# Designing a nanobody against a Streptomyces glyoxalase-family protein

The target is a glyoxalase/bleomycin resistance protein/dioxygenase from Streptomyces.

Target sequence: MARMETNRADDIGGGCGADEEVIPVLRVADAAVAVAWYARLGFVQQWEHRFEPGLPVFTEVARGRVRLFLSEHMGDARPDTLVHLRVTDLDAVAAEFGAEPEEQPWGRETELRDPDGNRLRVGSVDG

Starting nanobody, numbered sequentially along the chain: DVQLVESGGGLVQAGGSLRLSCAASGFTFSDYAMYWGRQAPGKGREWVSGIDDDGSDIAYASSVKGRFTISRDNAKNTLYLQMNNLKPEDTALYYCVKATYVGYGRDTPPRYNYYWGQGTQVTVSS

Computed backbone of the complex, before any changes:
Amino acid sequence: MARMETNRADDIGGGCGADEEVIPVLRVADAAVAVAWYARLGFVQQWEHRFEPGLPVFTEVARGRVRLFLSEHMGDARPDTLVHLRVTDLDAVAAEFGAEPEEQPWGRETELRDPDGNRLRVGSVDG
Amino acid sequence: DVQLVESGGGLVQAGGSLRLSCAASGFTFSDYAMYWGRQAPGKGREWVSGIDDDGSDIAYASSVKGRFTISRDNAKNTLYLQMNNLKPEDTALYYCVKATYVGYGRDTPPRYNYYWGQGTQVTVSS
């Protein structure tokens, strides 16, 4: 038995940095098409913003605590951006996309390309 | 101050071609993505095409893809739009557009300032 008890509910693992995050911005040509593609990965669109009618869209998709920005603006992000994504359901993701995860020294993974050429290397969370 | 001056519009028969130009000044042109937008009679403005600062990323609205070609000459501070196989629905006032990232707040989406030229008229007769 090695259960450690603490006097504070918010100490060690939930400390500073809980508000800090990295949100990748991915270049997309058509946000609606991209949102539909990321939905196949379990992402849900949170909001979208068009700064004026007829102008490019900026939007957020999220899966749990994983957030991505998708931008139709040129100059925000470059095409062909690589992102690693760790999920709890790698086999379900692979089946959805007809992919076969490859064995790597660090675990199983598969690489997916979104409609705009952004690459997602999808692997399992350790657990 | 940003200045964007479009030229090359005109009256053309359906199936014809036009080449638009945009002379840019008041900023370092080669540092910025540029766009063409348009506004048809009785309609709102819409984007047509965009090109990154070095020309490595290019996109088109689905309605013009395969017919229009955006390009830029950074040595001449000039943006171009080659329009081929023109259709009556392409009739619009065409604008050169610069979008400048301004930033964002914690609870707001990223913001952009858009600088629009005066436009050049394209009229496509059936």

All structures and binding outcomes here are computed predictions, not measurements.

## Round 1: Y112S

In simulations of the complex, the Y112S variant is predicted to bind about as favorably as the starting design. In CDR3, Y112 lies against target F51, H73 and D76 and hydrogen-bonds to D76. Serine keeps only the F51 contact, but new packing by binder V102 and Y104 may compensate. The starting design remains the running best.

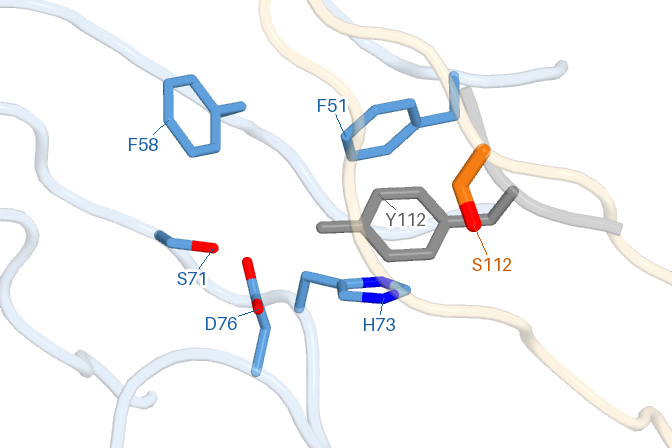
Y112S is shown with the old side chain in gray, the new one in orange, and target F51, F58, H73 and D76 in blue. The close-ups each come from a single predicted structure, whose polar contacts are dashed; some don't hold up in repeat predictions, and the text doesn't count them.

## Round 2: D54I, S56G and Y112Q

From what the model says, combining D54I, S56G and Y112Q likely has little effect on binding. The CDR2 replacements remove a salt bridge and a hydrogen bond to target R78, suggesting that both are dispensable. Q112 hydrogen-bonds to target H73 instead of D76, and binder Y104 gains a bond to target R67. None is kept.

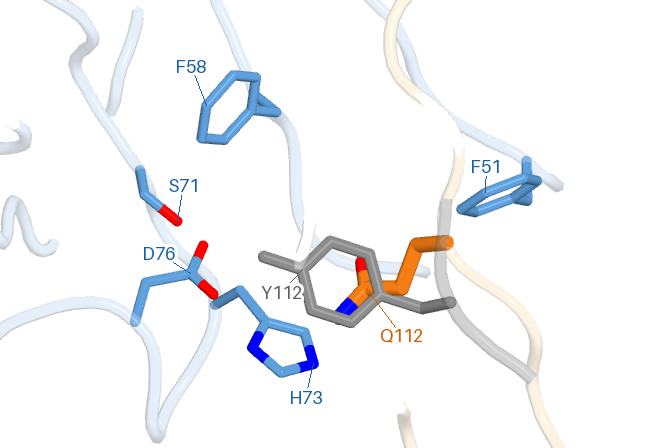
Y112Q is shown with target F51, F58, H73 and D76.

## Round 3: Y112H

Variant Y112H behaves as an improved binder in the model. Histidine preserves the contacts with target H73 and D76, including the hydrogen bond, and trades F51 for F58. Binder Y101, P110 and Y114 gain contacts with target F58, F69 and P56, respectively. The smaller polar ring may let the surrounding loop settle closer. Y112H is carried forward.

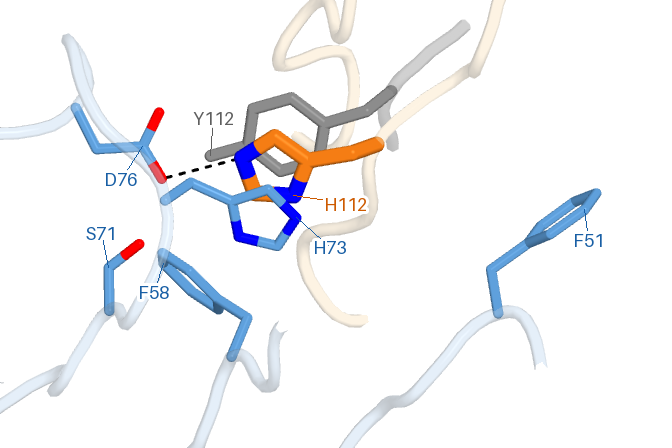
Y112H is shown with target F51, F58, H73 and D76.

## Round 4: D57E, V102P and R111K

The D57E, V102P, R111K variant is expected to bind worse than the running best. E57 and K111 preserve their predecessors' charges and contacts, and position 102 still has no stable partner. However, binder Y101 leaves target F58, and Y114 leaves target P56. Proline may reshape CDR3, though its effect is not isolated. The set is dropped.

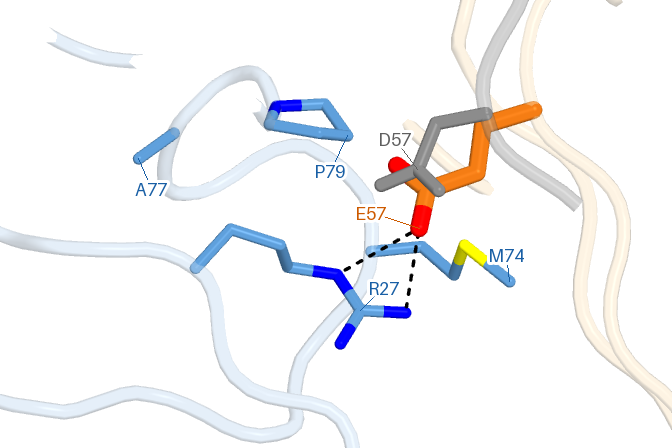
D57E is shown with target R27, M74 and P79.

## Round 5: S56R and Y114R

According to the prediction, the S56R, Y114R variant binds far worse than the running best. S56 ordinarily hydrogen-bonds to target R78, while Y114 rests against target F51, L55 and P56 and bonds to H73. The variant cannot be placed reliably, so repulsion from R78 and lost aromatic packing are only plausible explanations. Neither replacement is kept.

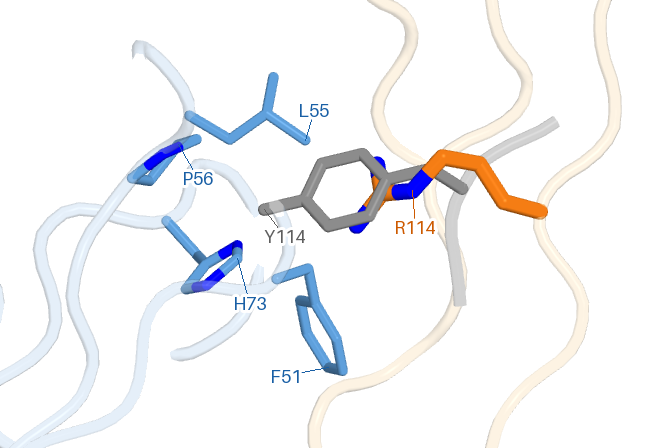
Y114R is shown with target F51, L55, P56 and H73.

## Round 6: A99Q, R111N and Y114M

In simulations, the A99Q, R111N, Y114M variant is predicted to bind less favorably than the running best. Beforehand, A99 grazes target H73 and R111 contacts target H49. Methionine lacks the ring and hydroxyl of Y114, which may matter, but the modelled arrangement is too uncertain to explain the loss. The set is discarded.

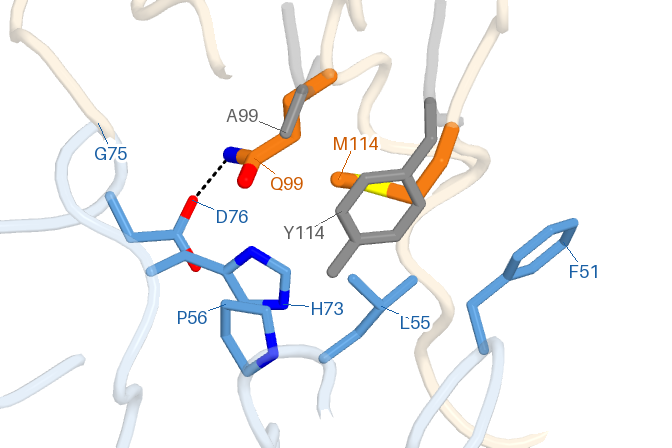
Y114M and A99Q are shown with target F51, L55, P56, H73 and D76.

## Round 7: A99V and G103S

The model indicates that A99V with G103S likely enhances binding. Valine, like alanine, only brushes target H73, and position 103 makes no lasting contact either way. Binder Y35 loses a contact with target H73. The contacts do not explain the gain, but both CDR3 replacements join Y112H in the running best.

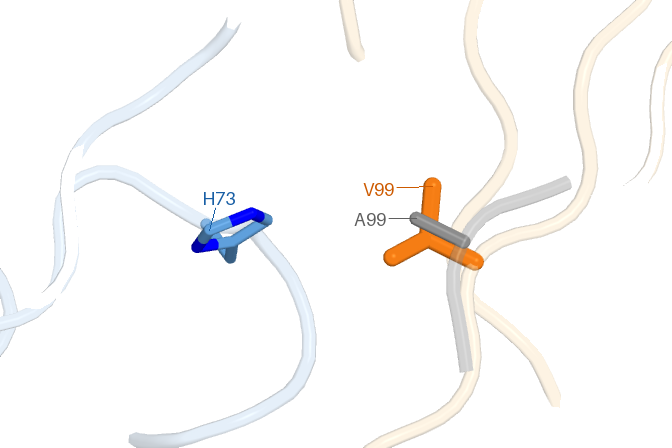
A99V is shown with target H73.

## Round 8: Y35W, P110M and H112Y

Variant Y35W, P110M, H112Y behaves as a compromised binder in the model. In CDR1, Y35 contacts target M74 and hydrogen-bonds to its backbone; the bulkier tryptophan meets target P56 instead, and the binder shifts. P110 touches target W47, F58 and F69, whereas methionine reaches only F58. These losses may outweigh the bond Y112 adds to target H73. None is retained.

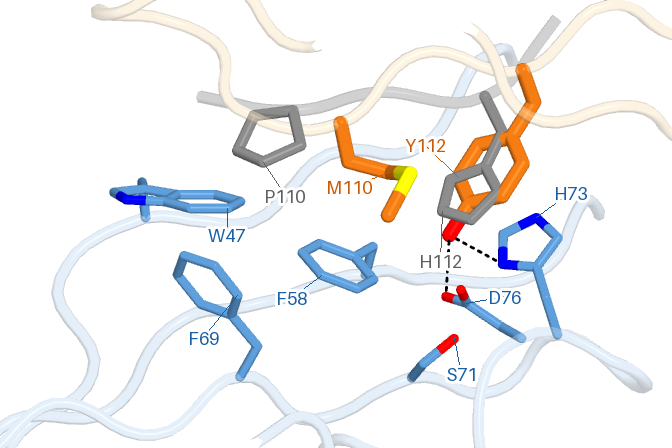
H112Y and P110M are shown with target W47, F58, F69, H73 and D76.

## Round 9: D53E, P110G and H112Y

The D53E, P110G, H112Y variant is expected to bind far worse than the running best. Despite keeping its charge, E53 loses the salt bridge to target R78. G110 gives up the aromatic patch of target W47, F58 and F69, while Y112 retains histidine's partners. Lost packing and a looser loop plausibly contribute. The set is dropped.

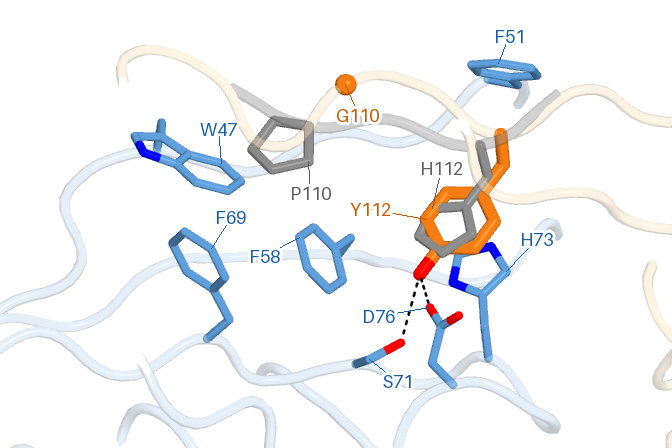
H112Y and P110G are shown with target W47, F58, F69, H73 and D76.

## Round 10: G50R

According to the prediction, G50R binds worse than the running best. This CDR2 glycine scarcely reaches target M74. Arginine contacts M74 and bonds to the backbone of target E72, but brings its positive charge near target R27. Repulsion probably outweighs the added contacts, and G50 stays.

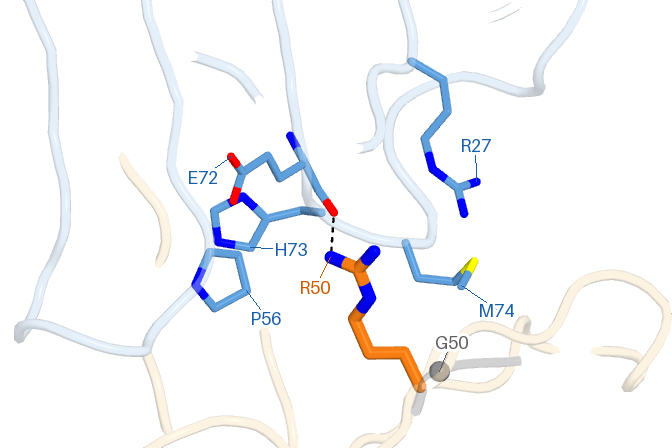
G50R is shown with target R27, E72 and M74.

## Round 11: Y35L, V99A and Y101H

In simulations, the Y35L, V99A, Y101H variant is predicted to bind far less favorably than the running best. L35 loses both the packing and the hydrogen bond at target M74, which A99 only grazes, and H101 leaves target F58. The binder shifts, separating its P110 from target F69 and its H112 from target F58. The damage appears widely spread, and nothing is kept.

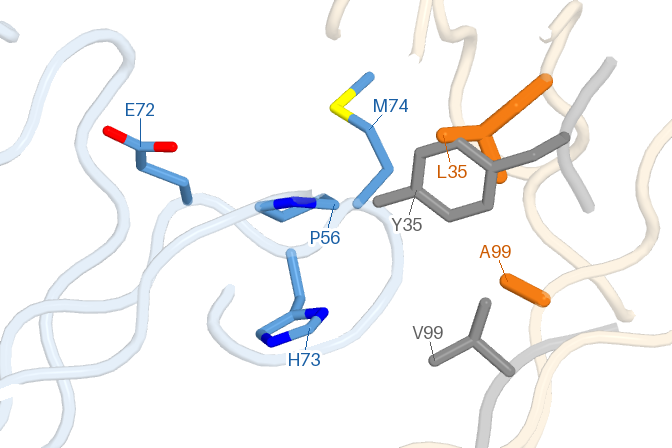
Y35L and V99A are shown with target P56, H73 and M74.

## Round 12: I51W, S56E and P110I

From what the model says, I51W, S56E and P110I together likely leave binding about unchanged. Position 51 remains at the fringe of target M74. E56 turns a hydrogen bond with target R78 into a salt bridge, while I110 holds target F58 and F69 but loses target W47. Gains and losses may cancel, and the running best stands.

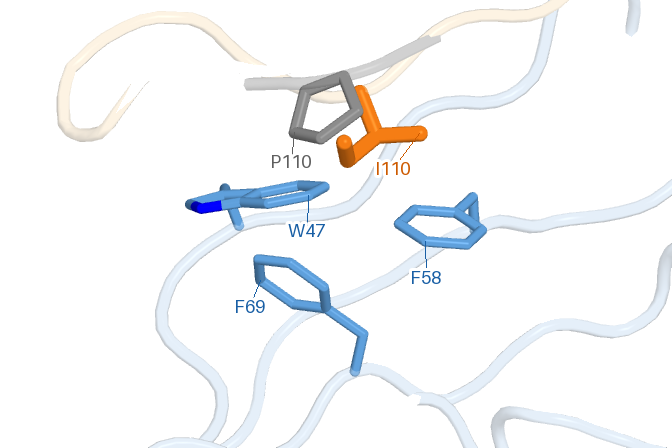
P110I is shown with target W47, F58 and F69.

## Round 13: D54G and Y114V

Variant D54G, Y114V behaves as a weaker binder in the model. G54 loses the salt bridge to target R78. V114 touches target E52 and L55 but gives up F51, P56 and the H73 hydrogen bond, and the binder moves. Since round 2 tolerates losing D54, the missing tyrosine is the likelier cause. Neither replacement is kept.

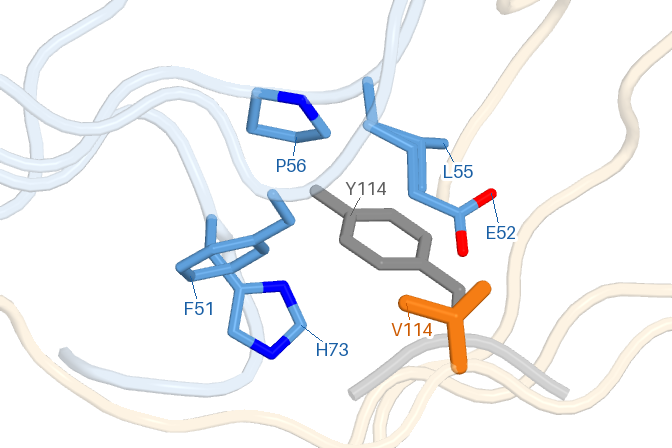
Y114V is shown with target F51, E52, L55, P56 and H73.

## Round 14: Y35H, I51V and D53G

The Y35H, I51V, D53G variant is expected to bind about as well as the running best. H35 stays against target M74 without the backbone hydrogen bond, V51 remains peripheral, and G53 loses the salt bridge to target R78. Both polar interactions therefore seem expendable here. The running best is unchanged.

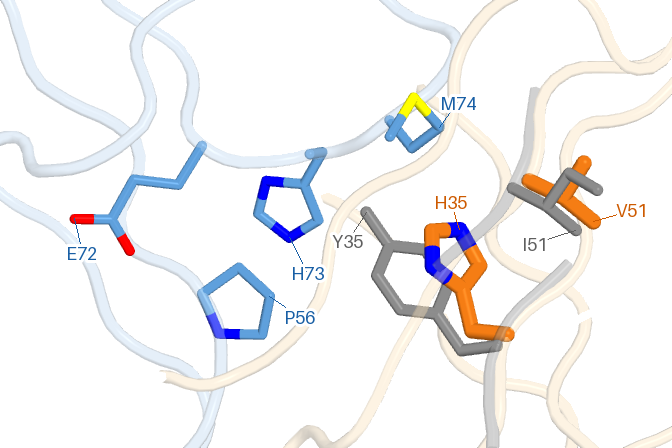
Y35H and I51V are shown with target P56, H73 and M74.

## Round 15: Y35H, T100D and Y101P

According to the prediction, the Y35H, T100D, Y101P variant binds better than the running best. H35 keeps target M74, and position 100 has no stable partner before or after. As the binder shifts, P101 gives up target F58, but binder V102 takes over that contact and adds a backbone hydrogen bond to target D76. This rearrangement, perhaps encouraged by proline, seems to outweigh contacts lost by binder S56, P109 and P110. All three replacements are carried forward, their individual effects unresolved.

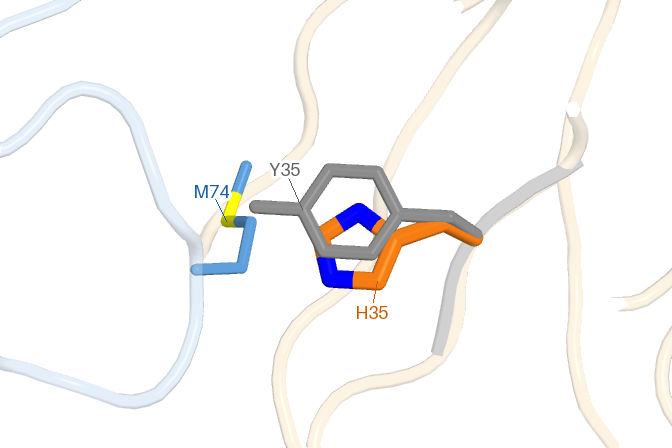
Y35H is shown with target M74, with the old binder laid onto the new pose.

## Round 16: D57A, R111H and Y114N

In simulations, the D57A, R111H, Y114N variant is predicted to bind far less favorably than the running best. A57 loses the salt bridge to target R27 and close packing with M74 and P79. N114 loses target F51, L55 and the H73 bond, while H111 merely skims F51. The binder shifts, breaking framework links from its R45 to target E52 and its W47 to target G54. Removing two anchors together probably explains the large loss, and the set is dropped.

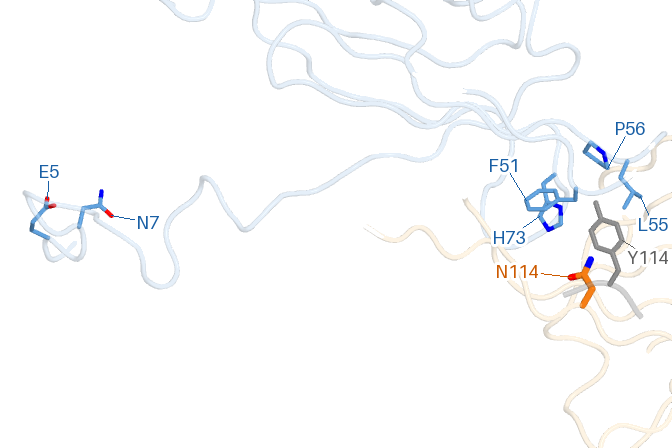
Y114N is shown with target F51, L55, P56 and H73.

## The final design: Y35H, A99V, T100D, Y101P, G103S and Y112H

The round 15 design is the best overall. It is predicted to bind far better than the start, with moderate confidence in the modelled interface.

Final sequence: DVQLVESGGGLVQAGGSLRLSCAASGFTFSDYAMHWGRQAPGKGREWVSGIDDDGSDIAYASSVKGRFTISRDNAKNTLYLQMNNLKPEDTALYYCVKVDPVSYGRDTPPRHNYYWGQGTQVTVSS

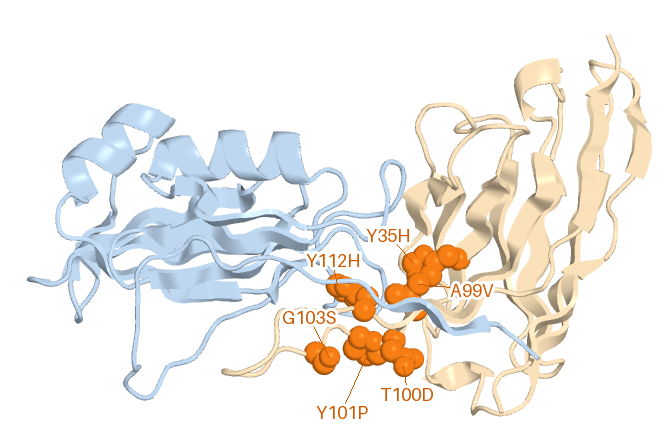
The final complex is shown with the target in pale blue, the binder in pale orange, and side chains that differ from the start as orange spheres.

## What this target wants from a binder

The predictions favor a CDR3 that covers the target's exposed hydrophobic residues and hydrogen-bonds beside them. Tyrosine at binder 114 does both, at target F51, L55 and H73, and every set replacing it fares worse. Histidine at 112, facing target F58, H73 and D76, gives the only gain traced to a single replacement. Position 110 suits a nonpolar side chain, proline or possibly isoleucine, against the aromatic patch around target F58, which binder V102 also meets. V99 with S103, and H35 with D100 and P101, are favored only as groups.

Outside CDR3, the predictions favor tyrosine or histidine at binder 35 against target M74, and an acidic CDR2, with D57 facing target R27 and D52 and D53 facing R78. Binder positions 53, 54 and 56 tolerate some change. Framework R45, W47 and W116 complete the interface along target E52 to P56.

The predictions disfavor arginine at binder 50, near target R27, and possibly at 56, near target R78. Judging from combined replacements, they also disfavor leucine or tryptophan at 35, glycine or methionine at 110, and loss of the tyrosine at 114.